# Designing a minibinder for Cx9C motif-containing protein 4

The target is Cx9C motif-containing protein 4 from Passeriformes.

Target sequence: MSRKDPCQKQACEIQKCLQANNYVESKCEAALQEMRKCCARFTKGRSVCCSGFEREEMEREKAKLTSKGISPPPQ

Starting binder: LSEATTEPLIEAVELQINQVPSYREAVRIVRRDIRFAEGARGQPGVEELLEALREMLEAVEELLEAEEAANN

Here is the predicted structure of the unmutated complex.
Amino acid sequence: MSRKDPCQKQACEIQKCLQANNYVESKCEAALQEMRKCCARFTKGRSVCCSGFEREEMEREKAKLTSKGISPPPQ
Amino acid sequence: LSEATTEPLIEAVELQINQVPSYREAVRIVRRDIRFAEGARGQPGVEELLEALREMLEAVEELLEAEEAANN
Repeated sequence: MSRKDPCQKQACEIQKCLQANNYVESKCEAALQEMRKCCARFTKGRSVCCSGFEREEMEREKAKLTSKGISPPPQ
Repeated sequence: LSEATTEPLIEAVELQINQVPSYREAVRIVRRDIRFAEGARGQPGVEELLEALREMLEAVEELLEAEEAANN
């Protein structure tokens, strides 16, 4: 599948960093942050690379609301 | 290694194999990426990455085999 992804460059940078760092994700936070920035620009399935990050961000916001005693939205 | 990070890794490999002139080179690239991941098998989530890479390798090897059969 040769579909163009708007965040392809960021995906390549993540790969380079993880391969150099024994796939330790915490050593590659800068590359992951750049991907999150790109994904913020292309939400709602505009990027295949971003669907997992969008889901992760939603879960983090839901947990944050729950820890404050506020019911999370039913999304 | 989270599942969210595995998706861009697979996409990066797909980009690499789509930029090479032949399926033979694509197989070499995927095998190289598998070697990197095998070196990190102690890390969480790497087995899932290896599974995805091996599925990709199988698909590319099938395409290579078909191409070689068609040429001879």

All structures and binding effects here are computed, not measured, and would need confirming by experiment.

## 1. Positions 1, 14 and 40

The first design changes L to F at position 1, E to L at position 14 and A to S at position 40. Binder L1 grazes target L18, Y23 and E25, binder E14 has no steady partner, and A40 rests on target N22 and Y23.

Predicted binding is weaker than for the starting binder, which remains the baseline. No reliable bound structure emerges, so contacts cannot explain the loss.

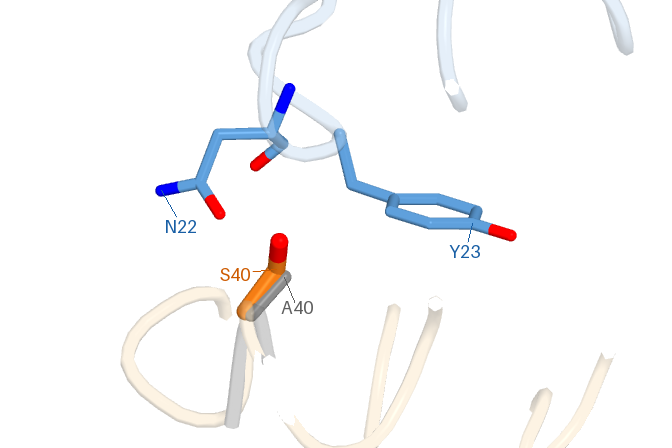
A to S at position 40, overlaid on the baseline pose near target N22 and Y23, with the old side chain gray, the new one orange and target residues blue. The close-ups each come from a single predicted structure, whose polar contacts are dashed; the text follows the consensus of the predictions, so the two can differ.

## 2. Positions 4, 8 and 40

Next come A to Y at position 4, P to V at position 8 and A to Y at position 40. In the binder's first helix, A4 touches target G52 and F53, and P8 touches target A11, I14 and C49. A40 meets target N22 and Y23 from the second helix.

This design is modelled as neither stronger nor weaker, so the baseline stays. Y4 keeps the same partners, V8 trades target C49 for F53, and Y40 adds a hydrogen bond to target N22. Binder E7 loses its bond to the target backbone, so gains and losses may cancel.

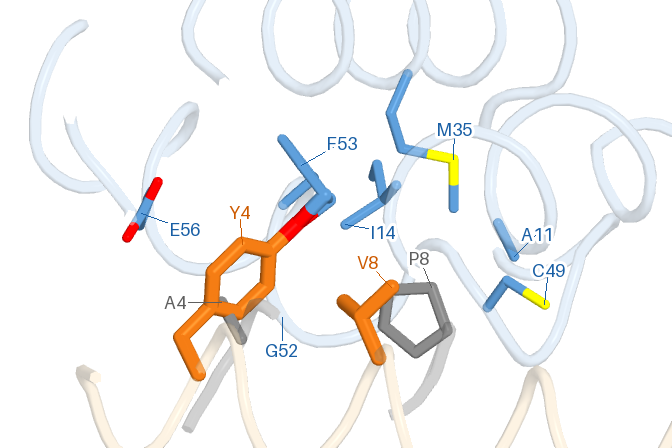
P to V at position 8 and A to Y at position 4, with target A11, I14, G52 and F53.

## 3. Positions 1, 8 and 12

This design changes L to Q at position 1, P to T at position 8 and A to L at position 12. L1 only skims the target, P8 sits on target A11, I14 and C49, and A12 on target A11, C12 and Q15.

Together, the mutations appear highly favorable to predicted binding, and the design becomes the baseline. T8 packs against target A11 and F53 and hydrogen-bonds to the C49 backbone. L12 reaches target Q8, binder E7 gains a salt bridge to target R55, and Q1 stays peripheral. Threonine can donate a hydrogen bond where proline cannot, a plausible advantage, though no mutation is tested alone here.

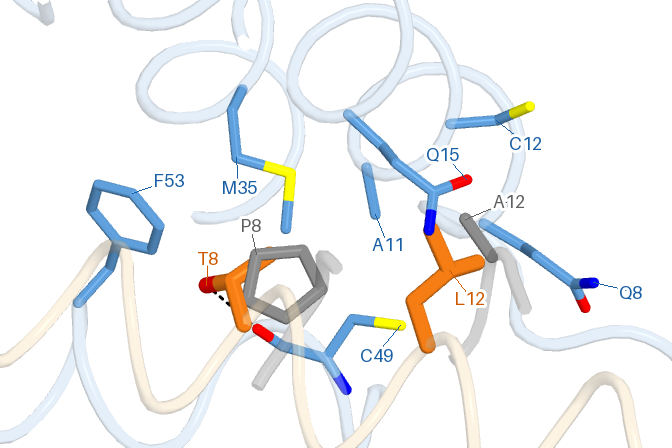
P to T at position 8 and A to L at position 12, with target Q8, A11, C49 and F53.

## 4. Positions 12, 15 and 18

The first helix takes L to R at position 12, L to I at position 15 and N to L at position 18. L12 touches target Q8, A11 and Q15, L15 touches target D5 and Q8, and N18 brushes target S2.

The design is expected to fall short of the baseline and is dropped. R12 hydrogen-bonds to target Q15, but neither it nor I15 packs against target Q8, and L18 has no steady contact. Uncovering Q8 may cost more than the new bond returns.

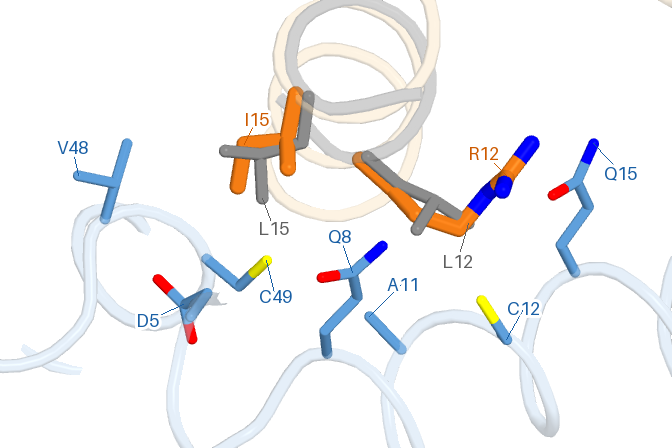
L to R at position 12 and L to I at position 15, with target D5, Q8 and Q15.

## 5. Position 36

The lone mutation is F to L at position 36, where the second helix leans on target Q19 and Y23.

The computed effect on binding is negligible, and the baseline keeps F36. L36 holds target Q19 but loses Y23, which binder A37 now touches. That substitute contact may make up for the missing ring.

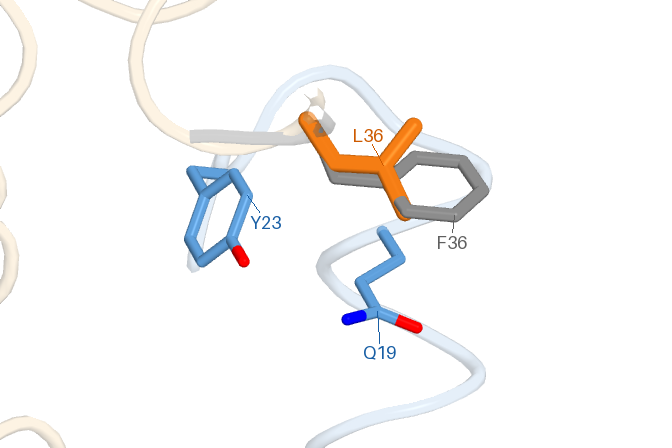
F to L at position 36, with target Q19 and Y23.

## 6. Positions 4, 12 and 15

Here the mutations are A to P at position 4, L to K at position 12 and L to Y at position 15. A4 lies against target G52 and F53, while the leucines cover target D5, Q8, A11 and Q15.

With these in place, the binder is predicted to underperform badly, and the baseline stands. Its placement on the target is uncertain. Proline could disturb the helix, and lysine and tyrosine may fit poorly where the leucines sat.

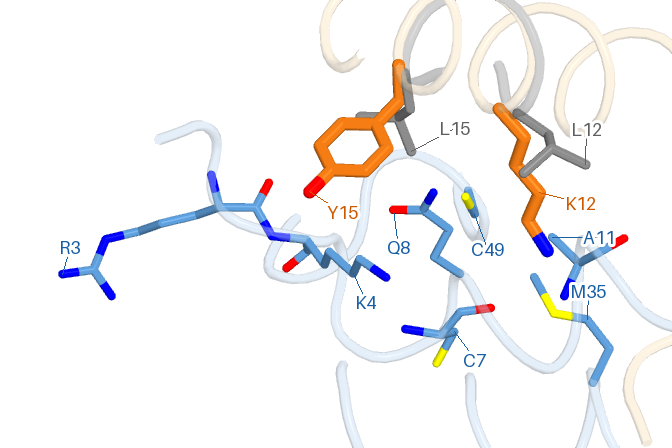
L to K at position 12 and L to Y at position 15, overlaid on the baseline pose near target K4, Q8 and A11.

## 7. Position 40

This design changes only A to H at position 40, beside target loop residues N22 and Y23.

Its predicted binding is far weaker than the baseline's, so alanine stays. There is no trustworthy pose to inspect. Histidine's shape or polarity may suit the loop poorly, but size alone is an incomplete explanation, since tyrosine is tolerated alongside the other mutations of design 2.

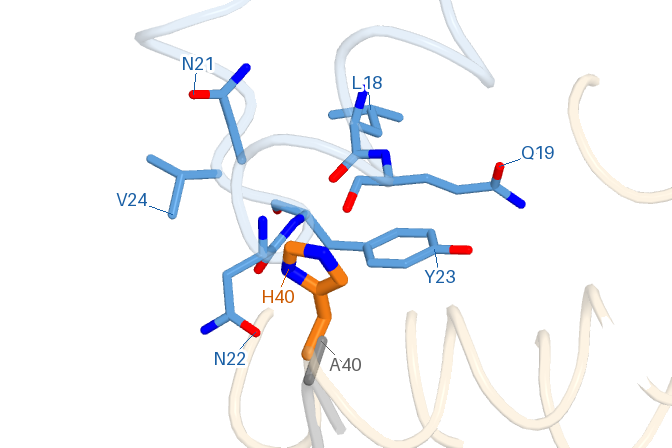
A to H at position 40, overlaid on the baseline pose near target N22, Y23 and V24.

## 8. Position 11

The mutation E to R at position 11 reverses a charge on the first helix, where the glutamate rests against target V48.

The result is modelled as the stronger binder and becomes the baseline. R11 still touches V48, and binder E7 gains packing against target S51. The benefit may be electrostatic: in the starting complex, E11 lies near the similarly negative target D5, and arginine would remove any such repulsion.

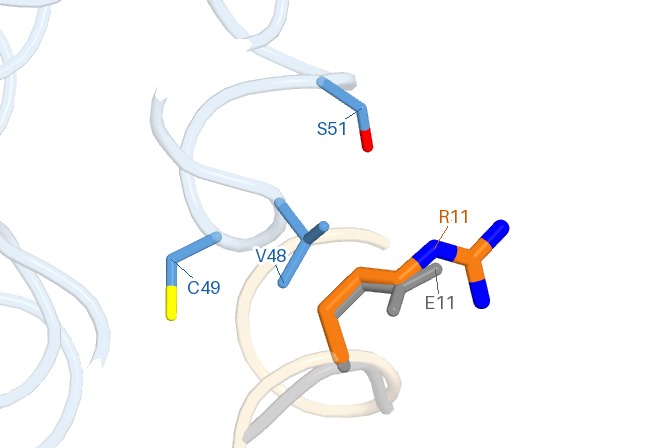
E to R at position 11, with target V48, C49 and S51.

## 9. Positions 8, 19 and 37

Next are T to W at position 8, Q to L at position 19 and A to L at position 37. T8 touches target A11 and F53 and bonds to the C49 backbone. Binder Q19 hydrogen-bonds to target Q8, and A37 grazes target Y23.

The combination looks highly unfavorable to predicted binding and is discarded. W8 reaches target I14 and M35, L19 touches target R3 and Q8, and L37 meets target Y23. However, the old side chains' hydrogen bonds vanish, binder A4 leaves target G52 and F53, and E7 loses its bond to target S51. Tryptophan may be levering the helix away.

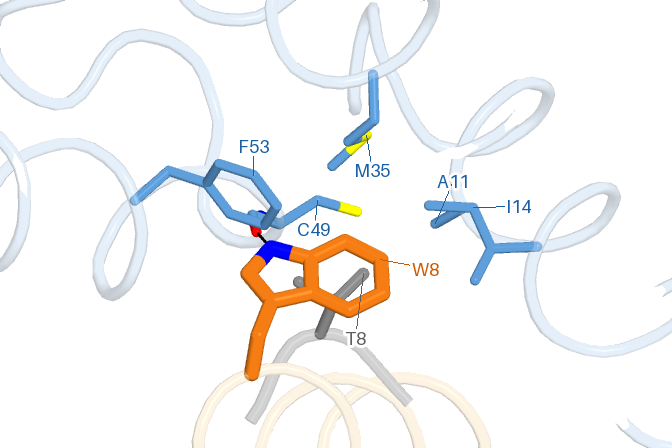
T to W at position 8, with target I14, M35, C49 and F53.

## 10. Position 40

This time the mutation is A to I at position 40, replacing the methyl group that meets target N22 and Y23.

The design is expected to bind less well than the baseline, which is retained. I40 keeps the same partners, but binder F36 loses target Y23. The branched side chain may disrupt neighboring packing around that ring.

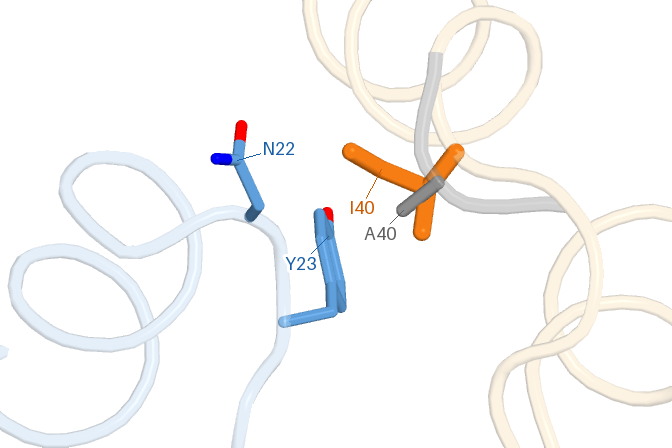
A to I at position 40, with target N22 and Y23.

## 11. Position 43

A binder loop takes Q to W at position 43, where glutamine lies against target Y23.

Computed binding is reduced, so the baseline keeps Q43. W43 retains Y23 and hydrogen-bonds to target E25, but binder L9 and V46 lose Y23, and A40 loses target N22. The large ring seems to gain its bond at its neighbors' expense.

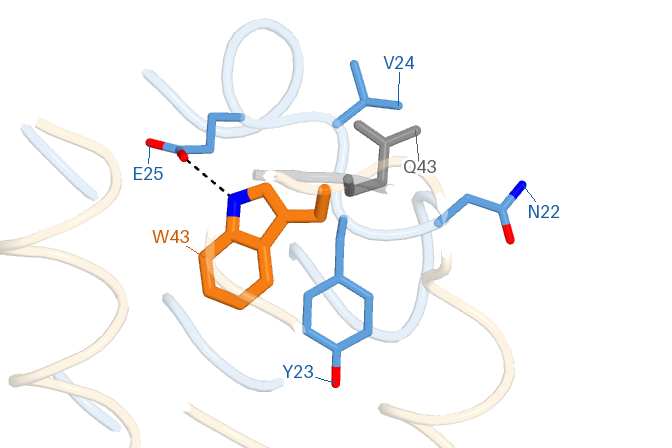
Q to W at position 43, with target N22, Y23 and E25.

## 12. Positions 1, 33 and 49

This design combines Q to R at position 1, D to L at position 33 and L to F at position 49. Q1 makes only glancing contact, D33 hydrogen-bonds to target Q15 and Q19, and L49 meets target Y23 from the third helix.

The binder is predicted to underperform the baseline by a wide margin and is set aside. No dependable pose is found. Leucine cannot replace aspartate's hydrogen bonds, but the other mutations may also contribute.

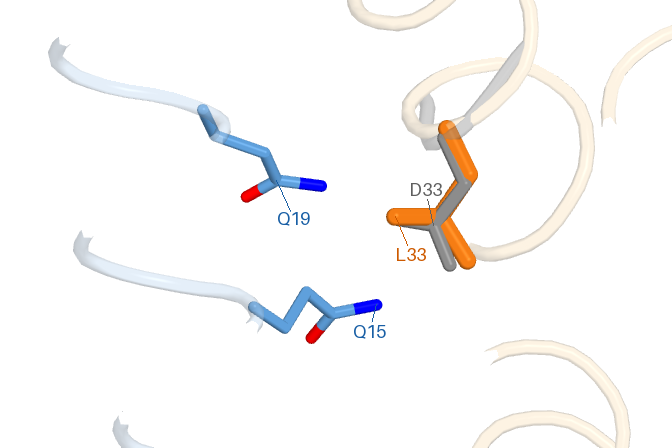
D to L at position 33, overlaid on the baseline pose near target Q15 and Q19.

## 13. Positions 9, 12 and 15

The mutations are L to H at position 9, L to H at position 12 and L to A at position 15. L9 touches target Q15, L18 and Y23; L12 touches target Q8, A11, C12 and Q15; and L15 touches target D5, Q8 and V48.

Predicted binding is far weaker, and the baseline is unchanged. The bound arrangement is unresolved, but stripping the helix of this nonpolar stripe probably removes much of its packing.

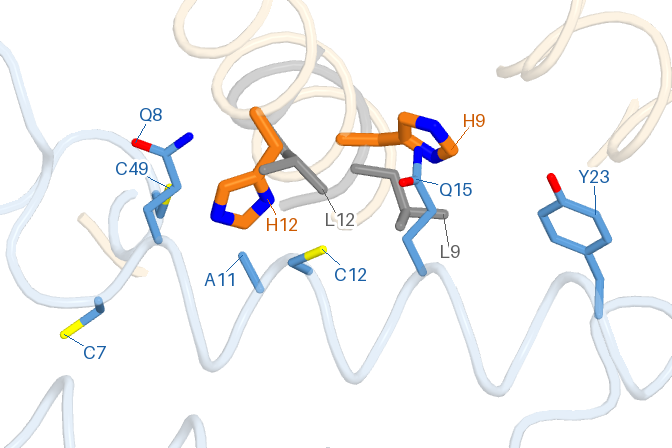
L to H at positions 9 and 12, overlaid on the baseline pose near target A11, Q15 and Y23.

## 14. Positions 7, 12 and 33

Now come E to T at position 7, L to F at position 12 and D to S at position 33. E7 hydrogen-bonds to target S51 and pairs with R55, L12 lies between target Q8 and Q15, and D33 bonds to target Q15 and Q19.

This is modelled as a much weaker binder and is not kept. It has no convincing pose. The shorter, neutral threonine and serine may forfeit the polar links, though their effects cannot be separated from phenylalanine's.

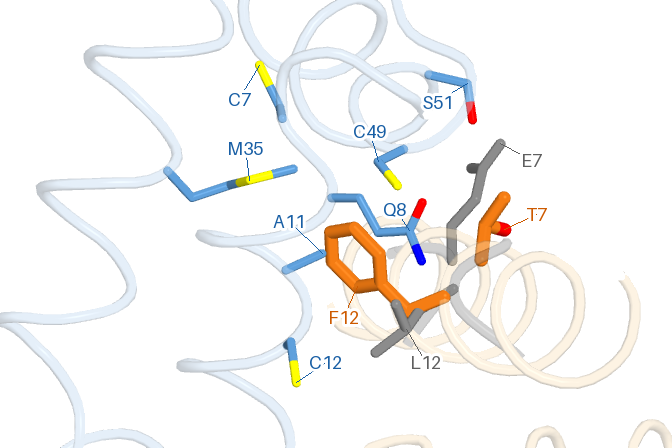
L to F at position 12 and E to T at position 7, overlaid on the baseline pose near target Q8, A11 and S51.

## 15. Position 15

The single mutation L to W at position 15 replaces a side chain nestled against target D5, Q8 and V48.

It appears strongly unfavorable to predicted binding, so leucine stays. W15 touches target S2 and Q8 but leaves D5 and V48, and binder Q19 loses its hydrogen bond to target Q8. The ring probably does not fit the space leucine fills.

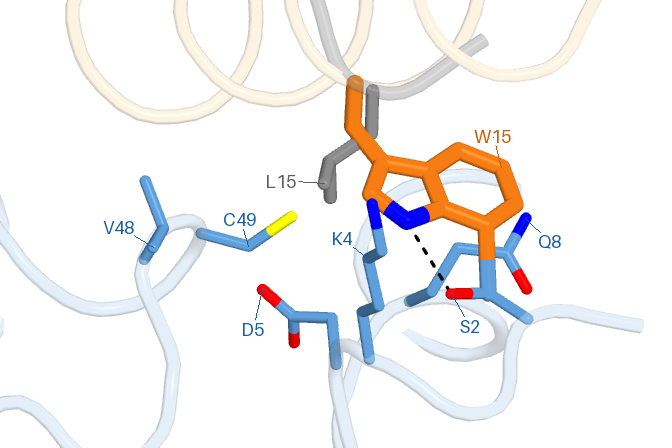
L to W at position 15, with target S2, D5, Q8 and V48.

## 16. Position 12

Changing L to A at position 12 restores the starting residue where leucine touches target Q8, A11, C12 and Q15.

The design is expected to roughly equal the baseline, which keeps L12. A12 only brushes target A11, but binder L9 gains target I14, R11 gains target C49, and Q16 bonds to target Q15. These contacts may compensate, and the tie suggests that leucine is not the main source of the gain in design 3.

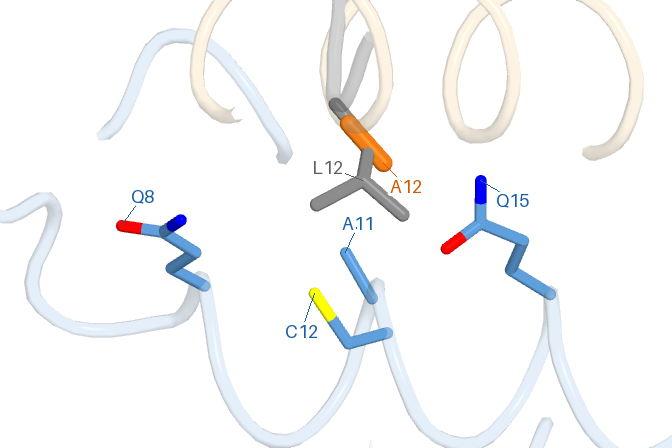
L to A at position 12, with target Q8, A11, C12 and Q15.

## What this target wants

The best binder is design 8, predicted to bind far better than the start, with a confidently modelled interface. It carries L to Q at position 1, P to T at position 8, E to R at position 11 and A to L at position 12.

Final binder: QSEATTETLIRLVELQINQVPSYREAVRIVRRDIRFAEGARGQPGVEELLEALREMLEAVEELLEAEEAANN

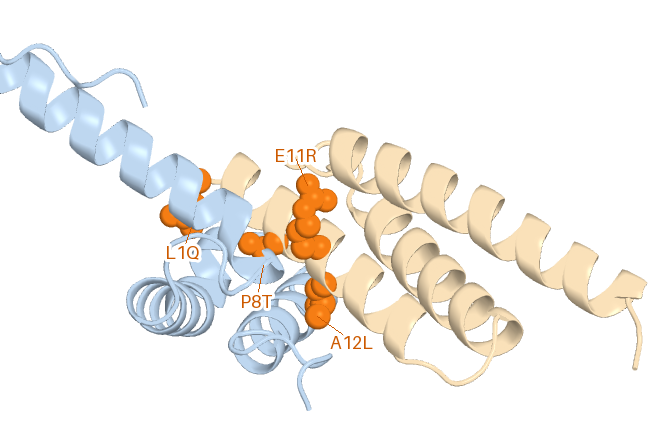
The whole final complex, with the target pale blue, the binder pale orange and side chains that differ from the start as orange spheres.

On the binder's first helix, the predictions favor modestly sized packing residues at A4, L9 and L15, with either leucine or alanine at position 12. Polar links run alongside: E7 to target S51 and R55, T8 to the target C49 backbone, T5 to target E25, and binder Q19 to target Q8. Arginine over glutamate at position 11 is the only gain traced to a single mutation.

Elsewhere, the favored designs keep binder D33 bonded to target Q15 and Q19, and surround target Y23 with binder L9, F36, A40, Q43, V46 and L49. Leucine also serves at position 36, while alanine is the safest choice at 40.

The predictions argue against tryptophan at 15 or 43 and histidine or isoleucine at 40. Less directly, the combined mutations warn against great bulk at 8, polar replacements along the leucine stripe, and losing the acids at 7 and 33. Above all, they favor side chains that fit without displacing their neighbors' contacts.